A binder at this site on an NAD-binding protein from Pelagibius faces a mixed chemical problem. Helices expose methionine, leucine and phenylalanine beside long polar side chains, while a neighbouring loop crowds positive and negative charges between glycines. Covering such a surface means burying its greasy parts without stranding polar groups that would otherwise be satisfied by water.

Target sequence: MLETWAENIIHVGPLGAGHKIKLINNFISLSYAATFAEAFTAAAKTGVPLEKLHEVVSAGGMNSIFFQNMCKWIIGRDPKAHEFTLANCRKDIGYFNQMADAAQLTTVLSSAVQQSYTMALAMGRGDKHMPMLADAVANFNGIDLDKKPKKAKAKARKKPKKK

Starting antibody Fv: VH: QVQLQESGPGLVKPSQTLSLSCTVSGGDTSVRNSLSSWIRQYPGKGLEWIGYINPLDLTKYNPSLKSRITISQHTSENQFSLKLNSVTVADTAVYYCARKQVAPNGYEVTEIWGQGTMVTVSS VL: QSVLTQPPSASGSPGQSVTISCTGTSSDDVDIDTASWYQHHPGKAPKLIISEVKKRQSGVPDRFSGSKSGNTASLTVSGLQAEDEAEYYCSSFTKKSGIVFGGGTKLTVL

All structures and changes in binding described here come from computation, not experiment. HC and LC mark the binder's heavy and light chains, each numbered sequentially, and residues without either label belong to the target. Every variant is built on, and compared with, the working design, meaning the best one so far.

## HC position 60

HC Lys60Val brings a large predicted loss. In CDR-H2, the lysine hydrogen-bonds to the backbone of Asn139 and Phe140 and lies against the latter residue. Valine is too short to match that reach and has no side-chain donor, which plausibly explains the loss, although the variant cannot be placed reliably on the target. HC Lys60 stays.

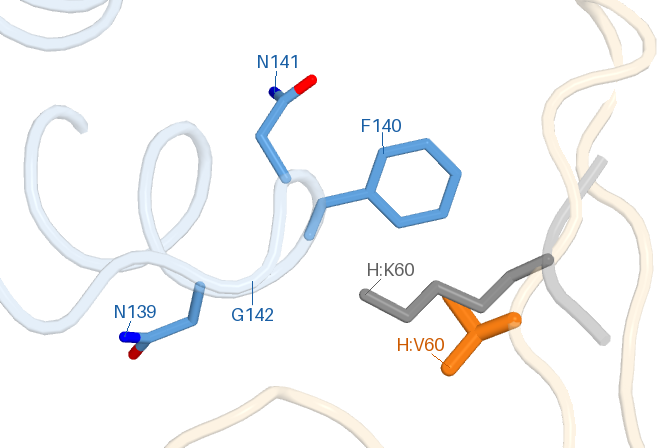
HC Lys60Val near target Asn139, Phe140, Asn141 and Gly142, with the old side chain gray, the new one orange and target residues blue. Only one of the repeated predictions is pictured each time, with dashes for its possible hydrogen bonds; the discussion ignores those that don't recur across predictions.

## HC position 105

With HC Asn105Asp, predicted affinity is higher. Both side chains only graze Lys91 from CDR-H3, and elsewhere HC Tyr52 gains contact with Met119. Aspartate keeps asparagine's shape but adds a negative charge, so attraction to the lysine at a distance is a reasonable inference, even without a salt bridge. This variant becomes the working design.

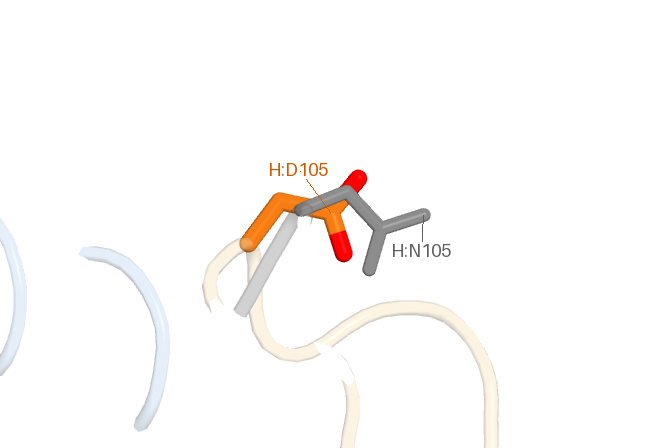
HC Asn105Asp, with no target residue close enough to be drawn.

## LC position 34

LC Thr34Phe is strongly disfavored by the calculation. The CDR-L1 threonine sits at the edge of Met123, Gly124 and Arg125, touching them lightly. Light contact need not mean spare room, and a rigid ring may not fit so near the target's backbone. The variant has no trustworthy bound structure to confirm this, and threonine is retained.

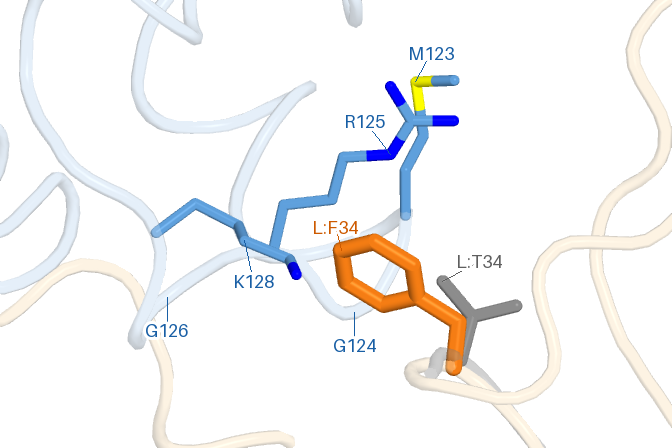
LC Thr34Phe, laid onto the earlier design's pose, with target Met123, Gly124, Arg125, Gly126 and Lys128.

## HC position 106

HC Gly106Gln is expected to be a much weaker binder. This CDR-H3 glycine skims Ala87, Arg90 and Leu121. Glutamine could crowd them or forbid a backbone turn that glycine allows, but the variant's placement is too uncertain to distinguish these explanations. The change is dropped.

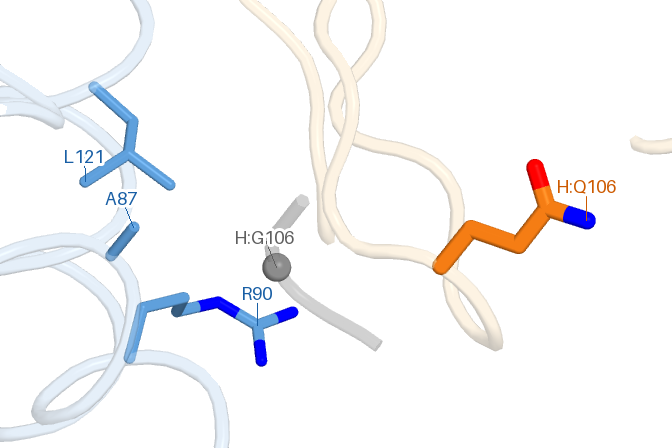
HC Gly106Gln, laid onto the earlier design's pose, with target Ala87, Arg90 and Leu121.

## HC position 54

The calculation favors HC Asn54Phe. Where the CDR-H2 asparagine only brushes Met119, phenylalanine settles against both Thr118 and Met119. Methionine's flexible, nonpolar side chain is a good partner for an aromatic ring. Burying this patch apparently outweighs what is given up: HC Leu35 and HC Tyr52 leave Met119, and HC Leu56 leaves Gln115. HC Phe54 joins the working design.

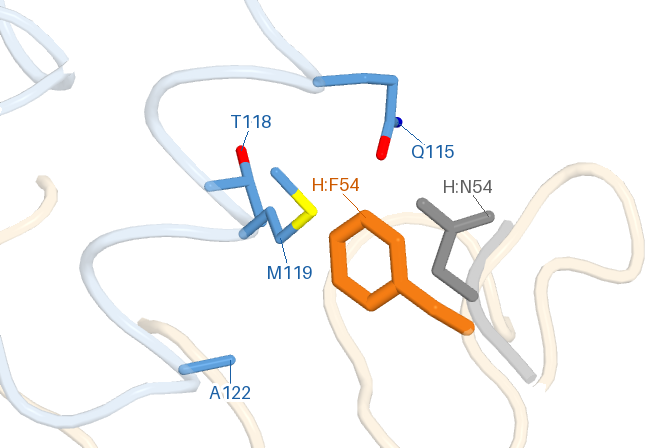
HC Asn54Phe with target Gln115, Thr118, Met119 and Ala122.

## HC position 55

HC Pro55Val leaves predicted affinity about the same. Either small nonpolar residue rests against Gln115, suggesting that proline's ring is not essential in this part of CDR-H2. HC Lys100 loses contact with Ala122, and LC Lys95 with Asp144, at no evident net cost. The working design keeps proline.

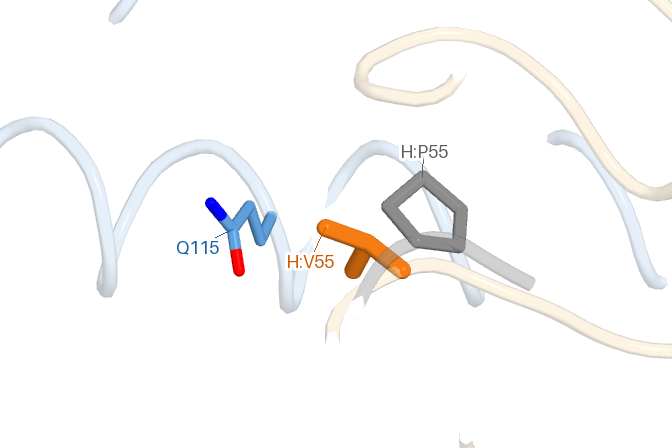
HC Pro55Val beside target Gln115.

## HC position 108

The calculation is essentially indifferent to HC Glu108Val. Neither side chain makes lasting contact with the target from this CDR-H3 position, which may be why removing a charge matters so little. Glutamate remains.

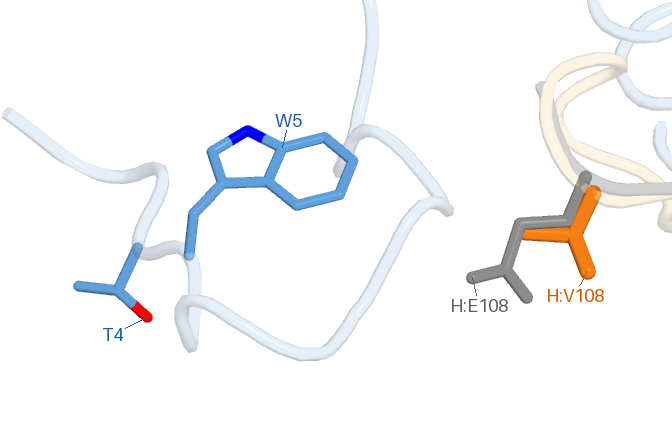
HC Glu108Val with target Thr4 and Trp5.

## HC position 110

For HC Thr110Leu, predicted affinity is far lower. The threonine has no persistent target contact, and the variant yields no dependable binding geometry, so contacts do not explain the result. Threonine may help to shape CDR-H3 from within, and it is kept.

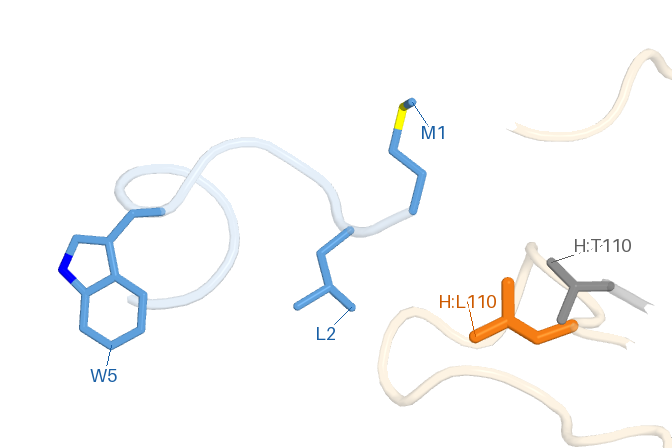
HC Thr110Leu with target Met1, Leu2 and Trp5.

## HC position 103

HC Ala103Ile gives a predicted gain. Neither residue engages the target steadily, but the contacts of its CDR-H3 neighbours shift. HC Tyr107 gains packing against Leu121 and trades a hydrogen bond to Asn88 for one to the Gly126 backbone. HC Pro104 swaps its backbone hydrogen bond to Arg90 for packing against that residue, and HC Val102 leaves Thr118. The bulkier, branched isoleucine may act indirectly by reseating the loop. It is carried forward.

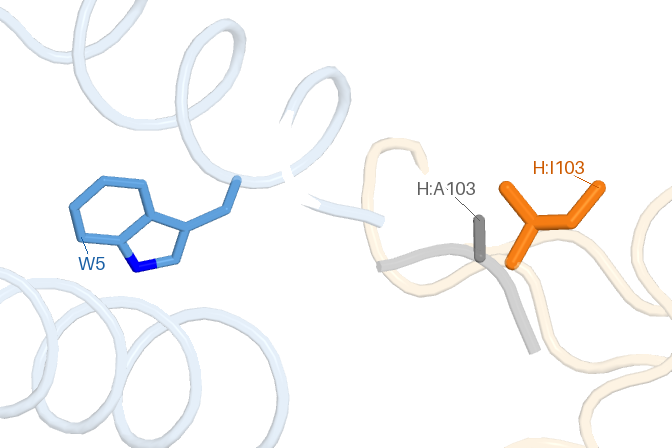
HC Ala103Ile with target Trp5.

## HC position 33

A large predicted loss follows HC Asn33Tyr. The CDR-H1 asparagine hydrogen-bonds to Arg90, whereas tyrosine leans on Arg90 and Thr118 and bonds to Gln114 instead. HC Val102, HC Tyr107 and HC Val109 pick up Thr118, Lys91 and Leu121, respectively. However, HC Pro104 leaves Arg90, and HC Tyr107 loses Leu121 and its bond to Gly126. The ring seems to displace a better arrangement, a reminder that new contacts can cost more than they return. Asparagine stays.

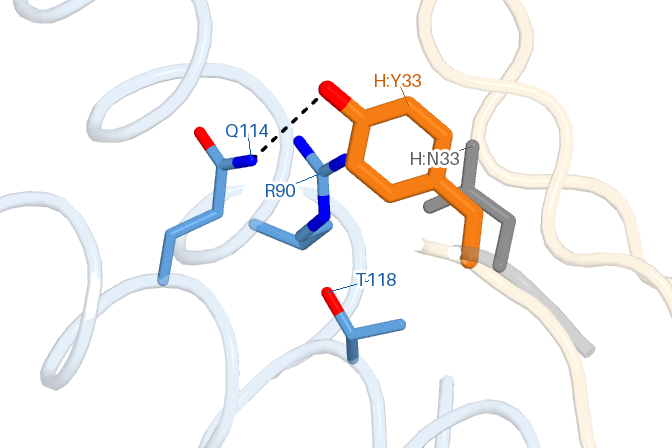
HC Asn33Tyr with target Arg90, Gln114 and Thr118.

## LC position 93

LC Phe93Val is expected to be a weaker binder. Both residues meet Met123 from CDR-L3, so the partner is unchanged. Valine probably covers less of the methionine than the broad ring does, and the working design retains phenylalanine.

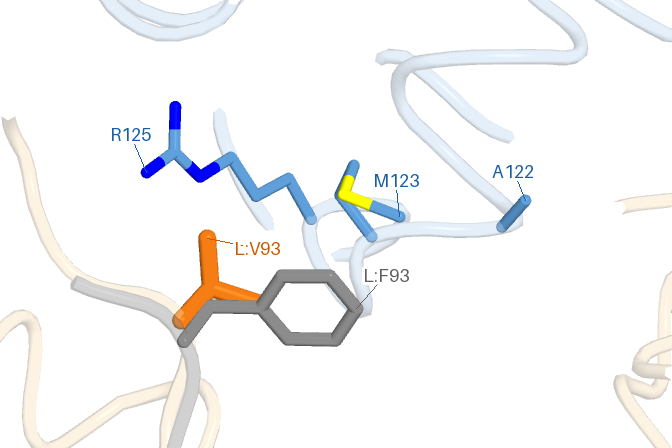
LC Phe93Val with target Ala122, Met123 and Arg125.

## HC position 105 again

Predicted affinity is lower with HC Asp105His. Each residue makes only glancing contact with Lys91 and Tyr95. HC Tyr107 shifts onto Lys91, giving up Leu121 and Gly126, backbone hydrogen bond included, while HC Val102 regains Thr118. Aspartate has now outperformed both asparagine and the mostly neutral histidine, consistent with a useful negative charge near Lys91, although the loop's shift may also contribute. Aspartate is kept.

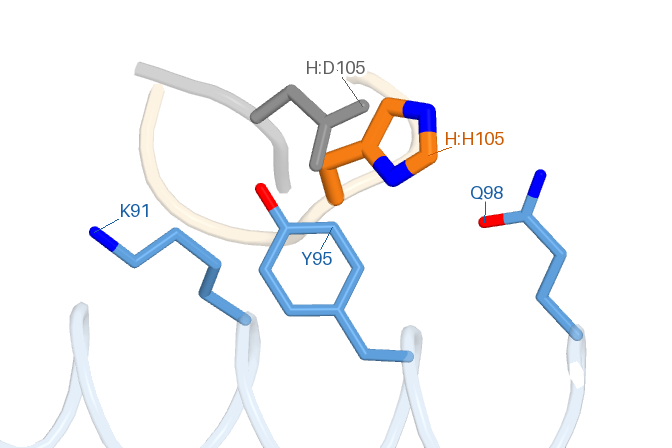
HC Asp105His, with the old binder laid onto the new pose, near target Lys91, Tyr95 and Gln98.

## HC position 52

The calculation strongly disfavors HC Tyr52Asp. The CDR-H2 tyrosine lies against Phe140, while aspartate holds no stable target contact. HC Phe54 takes up Phe140 but lets go of Thr118. A short, charged side chain is likely a poor replacement for an aromatic partner here, and the change is discarded.

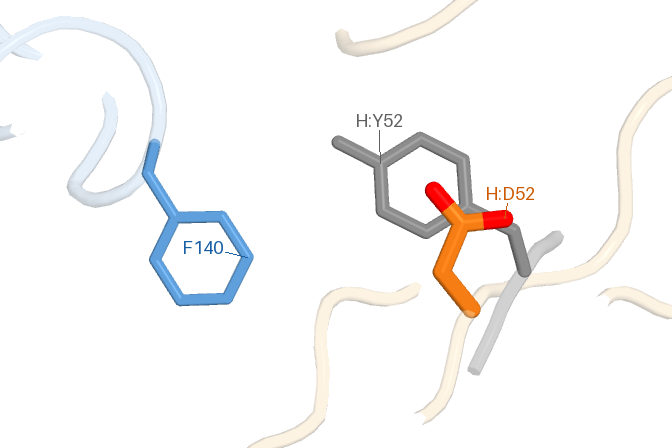
HC Tyr52Asp beside target Phe140.

## LC position 31

LC Asp31Asn produces a large predicted loss. The CDR-L1 aspartate forms a salt bridge with Arg125, which asparagine scarcely reaches. Since the two are nearly identical in size, the missing charge is the likeliest cause. HC Tyr107 also loses its hold on Leu121 and Gly126, while HC Val102 gains Thr118. LC Asp31 remains.

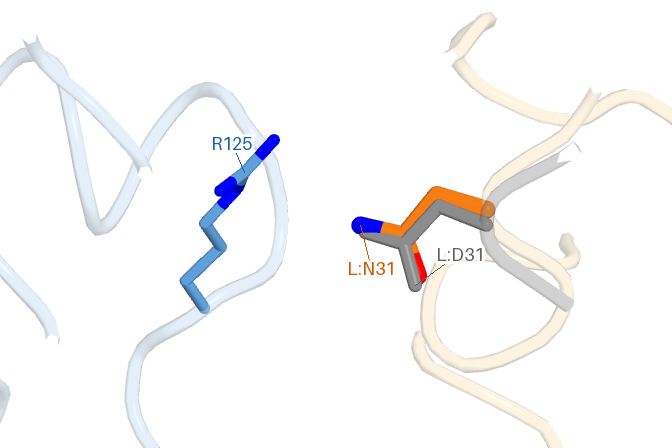
LC Asp31Asn beside target Arg125.

## What the predictions favor

The best design carries HC Asn54Phe + Ala103Ile + Asn105Asp. Its predicted affinity is far higher than that of the starting antibody, and its interface is modelled with confidence.

Final design: VH: QVQLQESGPGLVKPSQTLSLSCTVSGGDTSVRNSLSSWIRQYPGKGLEWIGYIFPLDLTKYNPSLKSRITISQHTSENQFSLKLNSVTVADTAVYYCARKQVIPDGYEVTEIWGQGTMVTVSS VL: QSVLTQPPSASGSPGQSVTISCTGTSSDDVDIDTASWYQHHPGKAPKLIISEVKKRQSGVPDRFSGSKSGNTASLTVSGLQAEDEAEYYCSSFTKKSGIVFGGGTKLTVL

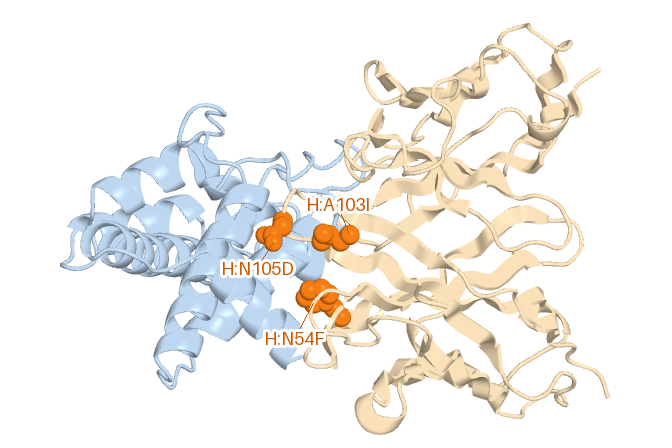
The final complex, with the target pale blue, the binder pale orange and side chains that differ from the start as orange spheres.

The predictions favor aromatic cover for the nonpolar patches: HC Phe54 on Thr118 and Met119, HC Tyr52 on Phe140, and LC Phe93 on Met123. Around these, they favor well-matched polar partners, with LC Asp31 at Arg125, HC Asn33 at Arg90, HC Lys60 reaching the Phe140 backbone, and HC Asp105 near Lys91. Salt bridges from LC Asp33 to Lys128 and from LC Lys55 to Asp127 also appear, though neither is tested.

In CDR-H3, HC Ile103 is preferred, apparently because it helps seat HC Tyr107 against Leu121 and Gly126. HC positions 55 and 108 accept valine without benefit. The calculations argue against shrinking the aromatic residues, removing the favorable charges, or adding bulk at HC Asn33, HC Gly106, HC Thr110 and LC Thr34, even where the existing residue has little or no contact with the target.